Mutating a minibinder against a DUF2750 domain-containing protein

This site on a DUF2750 domain-containing protein from Bacteroidota posed a mixed chemical problem: carboxylates, which are costly to strip of water, lay beside aromatic and aliphatic side chains, which favor burial. All structures and binding outcomes here were predicted by a model, and none was measured experimentally.

Target sequence: MLTSKQIDEILAKTPLKRYKYFMRTAVKEEQIWSLSNDEGWLLLDLASNQDKSAFAVFPHEEFAEIFHRQVGYEGFSAVPLDLYEFIEWLDGLEAEHIEVAVFPTPDLQSVVVRAAHLKDDFQAEFDKDKDENED

Starting minibinder, 83 residues: NEEEEDEEAFLRVSARFLPLFELAKSSADLARFLVSLRRYLRRRFSGKRTRRIMKRLREYFRERFEERGGKGARGPRLVVVRQ

Modelled complex:
Amino acid sequence: MLTSKQIDEILAKTPLKRYKYFMRTAVKEEQIWSLSNDEGWLLLDLASNQDKSAFAVFPHEEFAEIFHRQVGYEGFSAVPLDLYEFIEWLDGLEAEHIEVAVFPTPDLQSVVVRAAHLKDDFQAEFDKDKDENED
Amino acid sequence: NEEEEDEEAFLRVSARFLPLFELAKSSADLARFLVSLRRYLRRRFSGKRTRRIMKRLREYFRERFEERGGKGARGPRLVVVRQ
Repeated sequence: MLTSKQIDEILAKTPLKRYKYFMRTAVKEEQIWSLSNDEGWLLLDLASNQDKSAFAVFPHEEFAEIFHRQVGYEGFSAVPLDLYEFIEWLDGLEAEHIEVAVFPTPDLQSVVVRAAHLKDDFQAEFDKDKDENED
Repeated sequence: NEEEEDEEAFLRVSARFLPLFELAKSSADLARFLVSLRRYLRRRFSGKRTRRIMKRLREYFRERFEERGGKGARGPRLVVVRQ
């Protein structure tokens, strides 16, 4: 459980530091968070690119809730997703040319990467854990 | 042996959670269901064994969800919201 001070400190990180924080947290918790409503999952429209969309992901429920409430996405809620299910989704996201916005803040700043790139980064993160106990 | 024990666990757990799975209507419902299932397994098994059994359970329930006309495996239902 994160304190308000911890939340503020994590949100103040640069996008790259939030990306690294997300990766470590996702592997540690074996889950990620995203946003969904009754119809489906939130895609962000990437204003700098025509028809480019990004699937938003967060390391903890609190950050997903902060994001959607401050940006004003009514009817969405934070939904946990098993890490390995999410990794399988990355193949589908890549095939549809949907990128991943990793740990966006309400000012819409984040690292945005191709789904295939994110999948490769997860593999690298797993490799860092190989020499540790796997339980 | 370990393979037989995993098979028995898979069969028991899938049967136990099938009624709860039937309540999952949306892709988000399926996501919540799978996380709850993983948490249940983590209390009973090691992390490594949980991951092996969960791999089978995810495949099993995802296939059944898609057979009902649900989408979950490769393309979640996506809603574009502009800022």

At the start, the binder's helix 2 lay across target W41 and V79 through D82, while its helix 3 arginines paired with target E30, D82, E85 and E88. Each mutant was made from the running best and compared with it. Residues belong to the binder unless labeled as the target's.

Mutant 1. A31L, L34F and R77S were computed to be strongly unfavorable. No reliable complex emerged. In helix 2, A31 had rested against target W41 and L34 against target E85, while loop residue R77 had grazed target W41. Leucine may have been too bulky beside the indole, though the mutations were not separated.

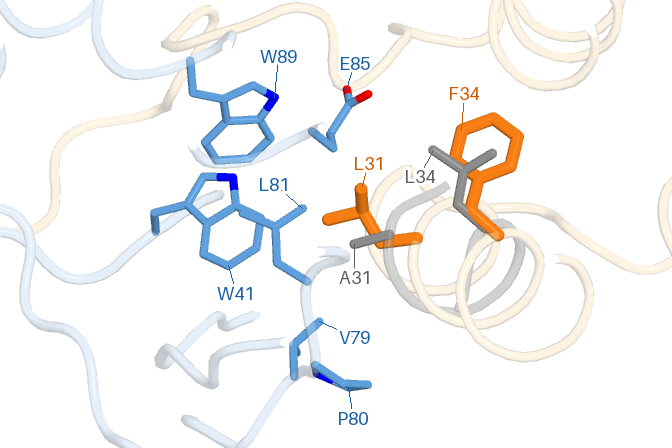
A31L and L34F near target W41 and E85, with old side chains in gray, new ones in orange and target residues in blue. Only one of the repeated predictions is pictured each time, with dashes for its possible hydrogen bonds; the text goes by what most predictions agree on, which may be fewer bonds.

Mutant 2. R32L with K48H reduced predicted binding. Position 32 in helix 2 moved its contact from target V79 to target P80, and position 48 in helix 3 had no lasting partner either way. Losing positive charge near an acidic target was a possible cost.

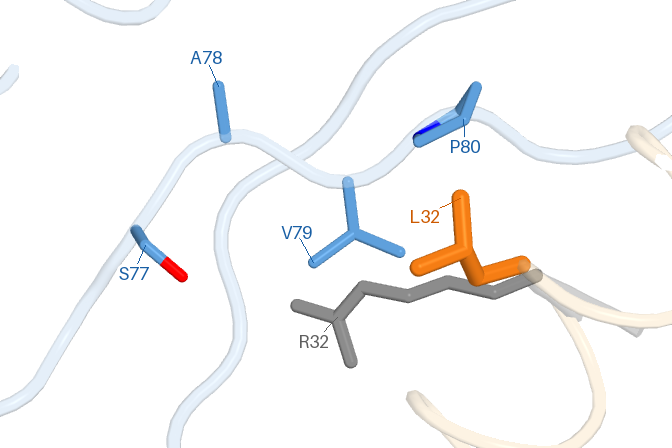
R32L beside target V79 and P80.

Mutant 3. S26N, R62K and V81A improved predicted binding, giving a new running best. K62 in helix 3 kept the salt bridges to target E85 and E88 and added packing against the former. In the loops, A81 settled against target Y73, whereas valine had skimmed target D45, and N26 brushed target D38. The binder shifted, with R38 gaining a salt bridge to target E30 and R58 one to target E85, so the benefit may have come from the overall fit.

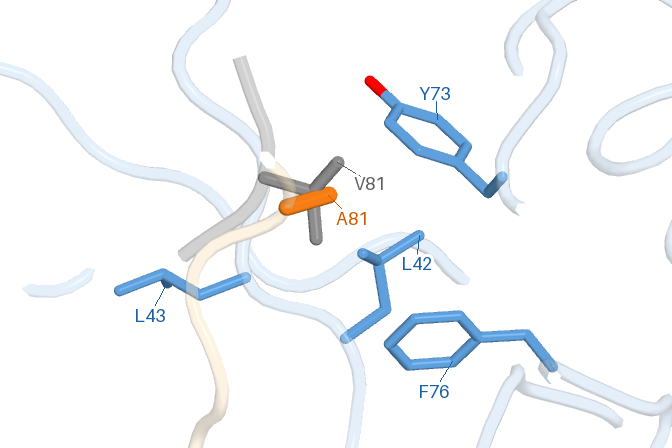
V81A among target L42, L43, Y73 and F76.

Mutant 4. The predicted effect of M54L, E59D and K62R, all in helix 3, was negative. Position 54 stayed marginal to target D82. D59 placed its carboxylate near target E88, and R62 kept the salt bridges but lost the packing against target E85. Charge repulsion and looser packing were both plausible causes.

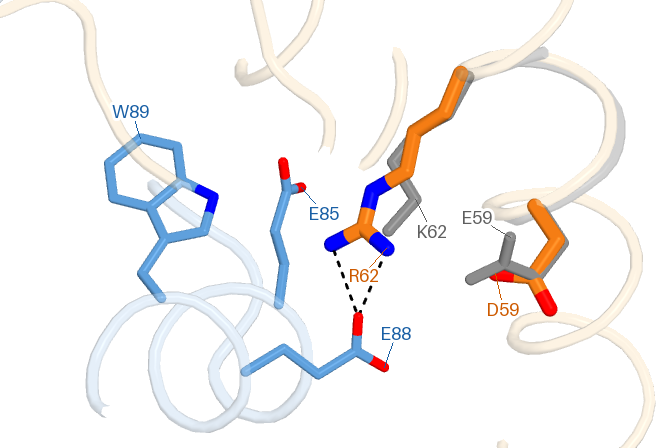
K62R and E59D near target E85, E88 and W89.

Mutant 5. R39L, G75P and P76E were computed to be unfavorable. The binder moved and its loop gained contacts: P75 lay against target W41, F55 and L93, and E76 exchanged proline's packing for a backbone hydrogen bond to target W41. However, leucine could not replace the hydrogen bond from R39 to target Q31, and R38 lost its salt bridge to target E30. These helix 2 losses may have outweighed the gains.

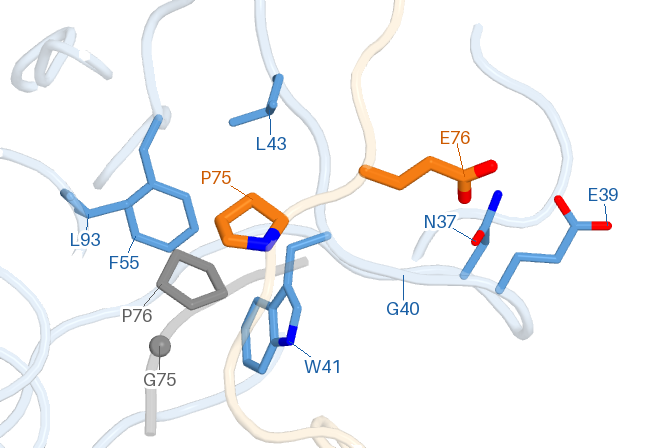
P76E and G75P near target W41, F55 and L93, with the old binder superimposed on the new pose.

Mutant 6. R42K with R77V had a positive predicted effect, and both were carried forward. K42 in helix 2 preserved the salt bridge to target E30, V77 preserved the backbone hydrogen bond to target W41, and R38 added packing against target E30. So small a change in contacts explained little, although valine's preference for an extended backbone may have helped just before the binder's strand.

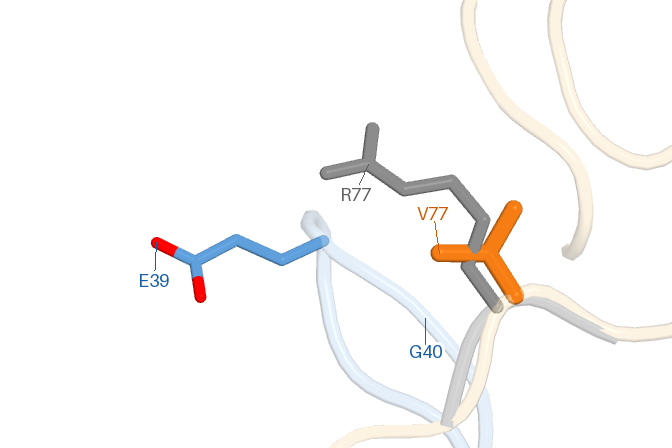
R77V beside target E39 and G40.

Mutant 7. Predicted binding was reduced by R39Q, E59Q and P76K. Q59 removed a negative charge near target E88, but Q39 lost the hydrogen bond to target Q31, and K76 gave up proline's packing against target W41 and W89. L78 also came away from target W41 and F55. Any electrostatic relief was apparently too small to compensate.

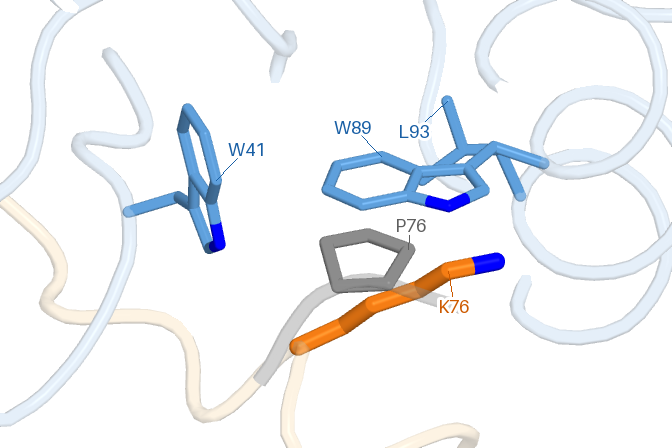
P76K near target W41, W89 and L93.

Mutant 8. L34F with G75A left predicted binding essentially unchanged, and neither was kept. F34 lay against target E85 as leucine had, and position 75 still only grazed target W89. This tolerance suggested that L34F alone had not caused the loss in mutant 1.

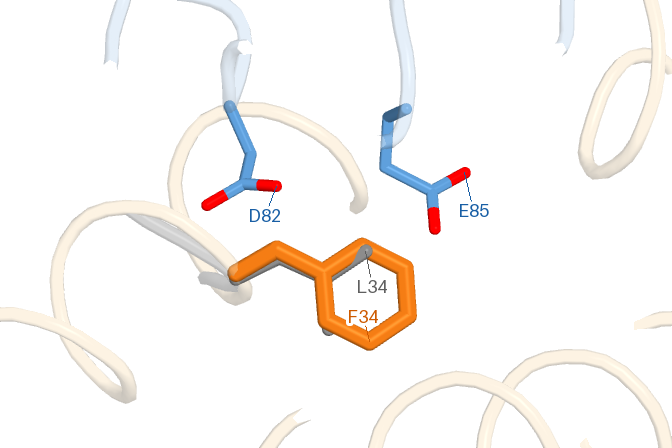
L34F beside target D82 and E85.

Mutant 9. R38L with R39T had a strongly negative predicted effect. R38 had formed a salt bridge with target D82 and lain against target E30 and Y84, whereas leucine hardly reached the acids. T39 lost the hydrogen bond to target Q31. Shorter, neutral side chains seemed poorly suited to this polar patch.

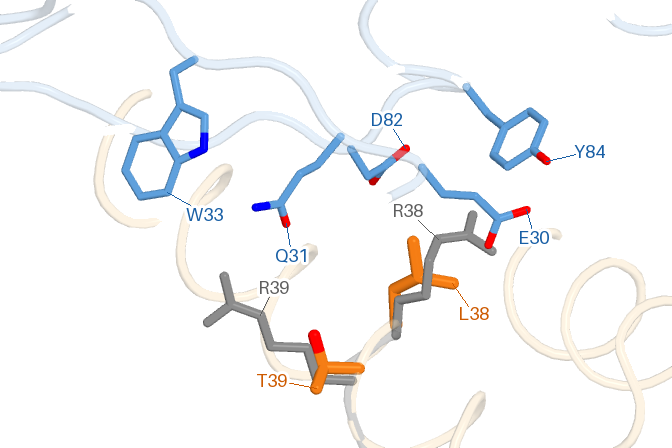
R38L and R39T near target E30, Q31, D82 and Y84.

Mutant 10. S27W, K48R and V79L greatly reduced predicted binding. W27 traded serine's hydrogen bond to target W41 for packing against target E85 and W89, and R48 had no stable partner. In the binder's strand, L79 kept the backbone bonds to target W41 and L43 but lost contact with target E39 and F76. Larger side chains may have spoiled close fits at positions 27 and 79.

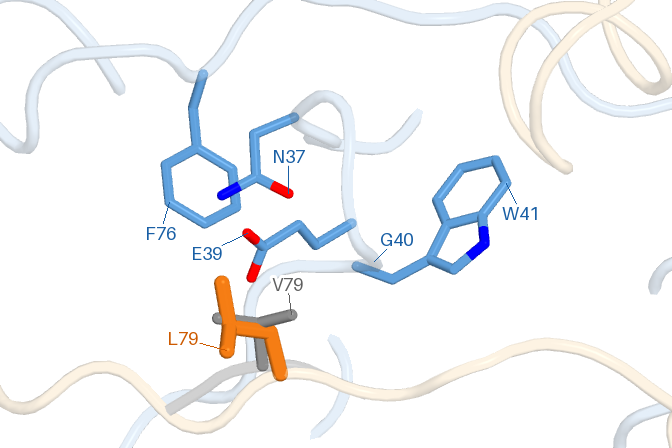
Binder V79L near target E39, G40, W41 and F76.

Mutant 11. A31L, V35N and P76I were computed to be highly unfavorable. The binder could not be placed with confidence. A31L had now appeared in both such cases, strengthening the suspicion of crowding at target W41. Yet V35N also put a polar amide where valine had fitted against target P80, L81 and D82, and P76I removed the ring that had met target W41 and W89.

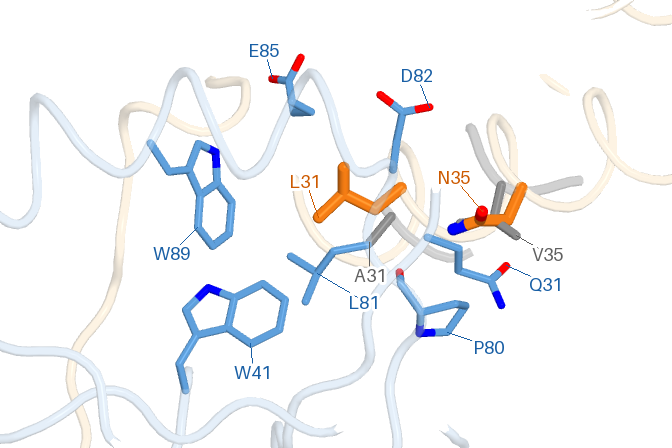
A31L and V35N near target W41, P80, L81 and D82.

Mutant 12. The predicted effect of G47H, R58Y and P76A was strongly negative. From helix 3, R58 had bridged target D82, E85 and E88 and hydrogen-bonded to the backbone of target Y84. Tyrosine offered packing and a hydrogen bond to target E88, but no charge to balance the cluster, probably the main cost. A76 also lost proline's tryptophan packing, while H47 made only glancing contacts.

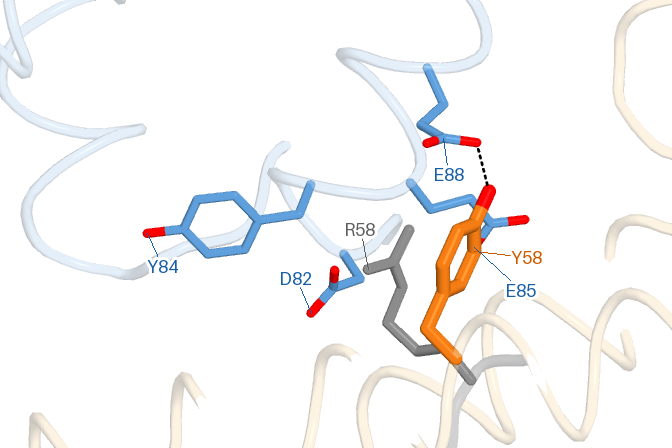
R58Y among target D82, Y84, E85 and E88.

Mutant 13. K48Y with K62H was computed to be unfavorable. H62 hydrogen-bonded to target E85 but lost lysine's salt bridges to target E85 and E88, and Y48 lost a faint contact with target E134. Histidine, being mostly neutral, was likely a poorer partner for the paired carboxylates.

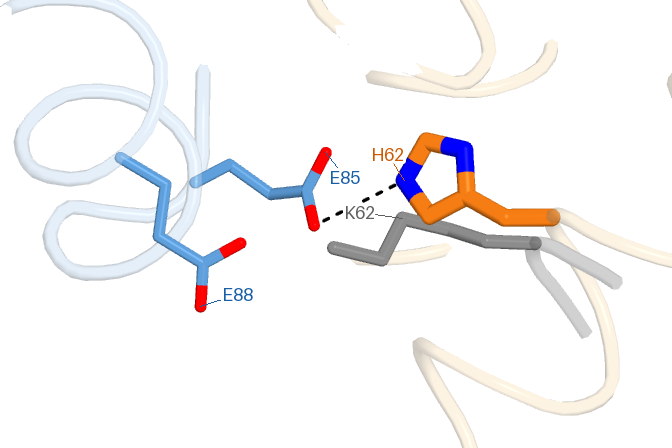
K62H beside target E85 and E88.

Mutant 14. R38K with L78I sharply reduced predicted binding. K38 paired with target E30 and D82 but left target Y84, and R58 lost its bridge to target D82. In the strand, I78 retained contact with target L43 but not with target W41 or F55. Charge and hydrophobicity were conserved, so shape appeared to matter at one or both positions.

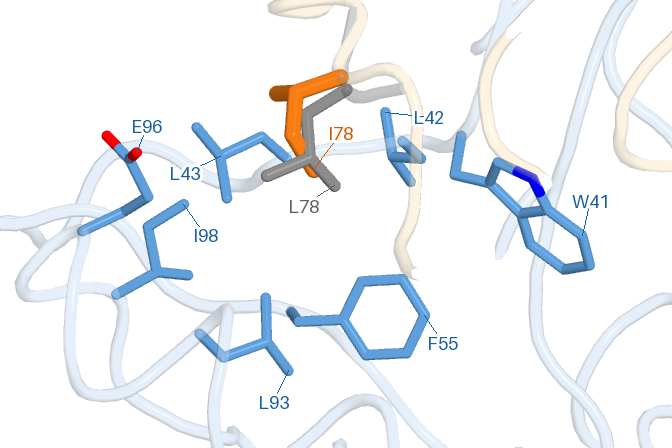
L78I among target W41, L43 and F55.

Mutant 15. K48H with R82M was computed to be about neutral, and the running best stood. H48 lost the faint contact with target E134, and loop residue 82 still only skimmed target Y73. These peripheral charges seemed dispensable, which pointed toward R32L as the cost in mutant 2.

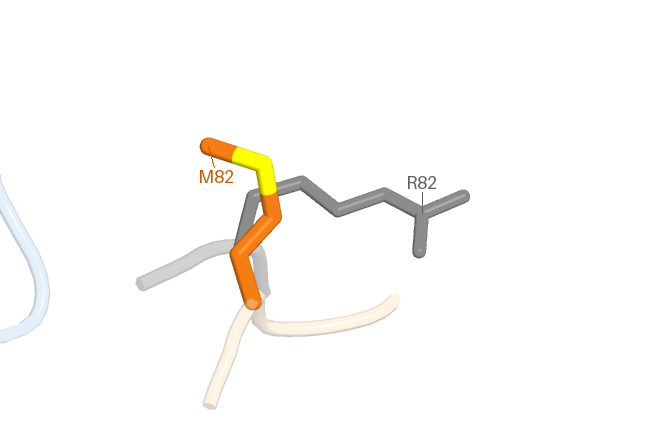
R82M, with no target residue near enough to be drawn.

Mutant 16. R32P with R38Q had a large negative predicted effect. No dependable binding arrangement was found. Proline may have distorted helix 2 where R32 had met target V79, and glutamine lacked the charge for a salt bridge to target D82.

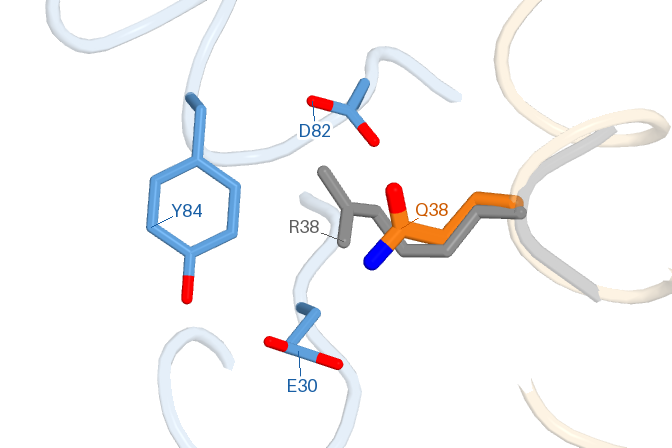
R38Q near target E30, D82 and Y84, with the mutant superimposed on the earlier design's pose.

Mutant 17. Predicted binding was reduced by S27D with L78A. D27 touched target W41 without serine's hydrogen bond, and binder A78 lost leucine's contacts with target W41, L43 and F55. Backbone bonds from V77 to target W41 and from binder V79 to target L43 also disappeared, suggesting that leucine had helped hold the strand in place.

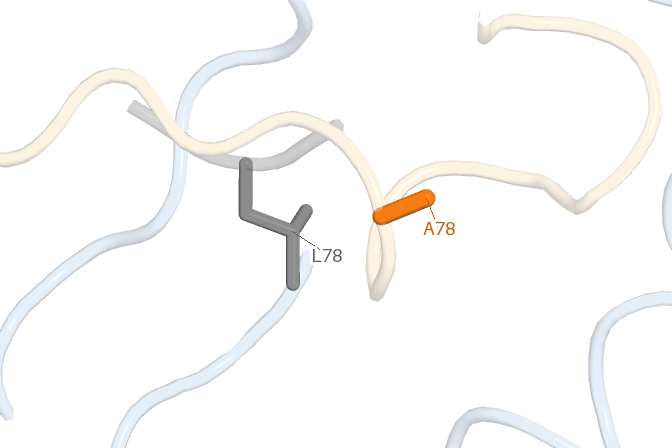
L78A, with the old binder superimposed on the new pose and no target residue near enough to be drawn.

Mutant 18. R74V with R82M was computed to be unfavorable. Both loop residues gained contacts, V74 with target W89 and L93, and M82 with target L44, L108 and the backbone of target D45. Between them, however, P76 left target W41 and W89, and V77 lost its backbone bond. The new flanking contacts may have pulled this segment out of position.

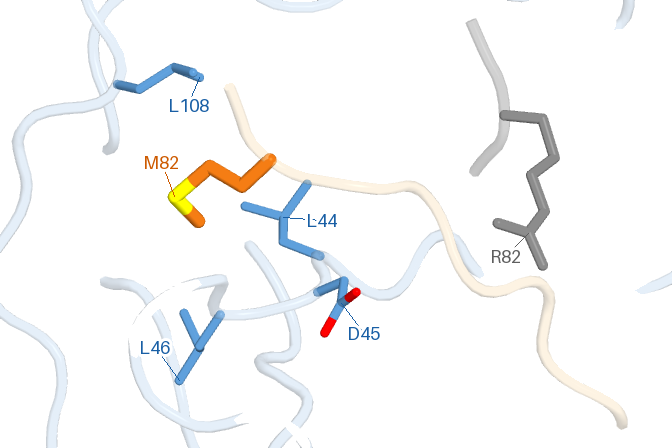
R82M near target L44, D45 and L108, with the old binder superimposed on the new pose.

The best design overall was mutant 6, carrying S26N, R42K, R62K, R77V and V81A. Its interface was confidently modelled, and its predicted binding was greatly improved over the start.

Final sequence: NEEEEDEEAFLRVSARFLPLFELAKNSADLARFLVSLRRYLKRRFSGKRTRRIMKRLREYFKERFEERGGKGARGPVLVVARQ

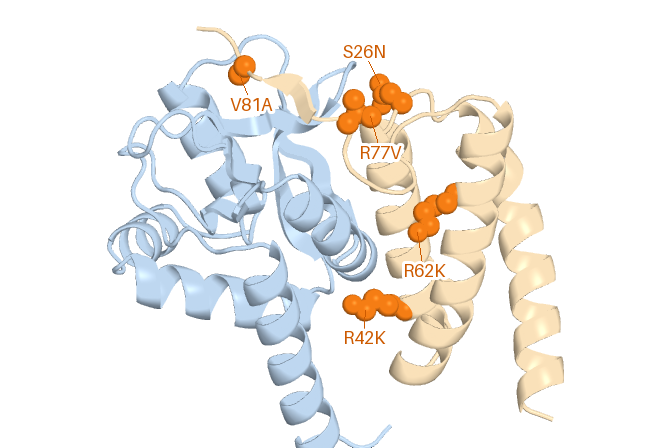
The whole final complex, with the target in pale blue, the binder in pale orange and side chains that differ from the start as orange spheres.

Against the acidic patch of target E30, D82, E85 and E88, the predictions favored long cationic side chains: arginine at binder positions 38 and 58 and lysine at 42 and 62, with R39 hydrogen-bonding to target Q31. Around target W41, they favored small S27 and A31, proline at 76 and leucine at 78, with binder V77 and V79 pairing along the target's strand. Compact nonpolar V35 and A81 completed the packing.

Because the mutations came in groups, these individual preferences remained inferences. The predictions argued against neutralizing positions 38, 39, 58 or 62, enlarging 27, 31 or 79, reshaping 38 or 78, placing proline in helix 2, and adding loop contacts at the expense of the existing packing and strand pairing.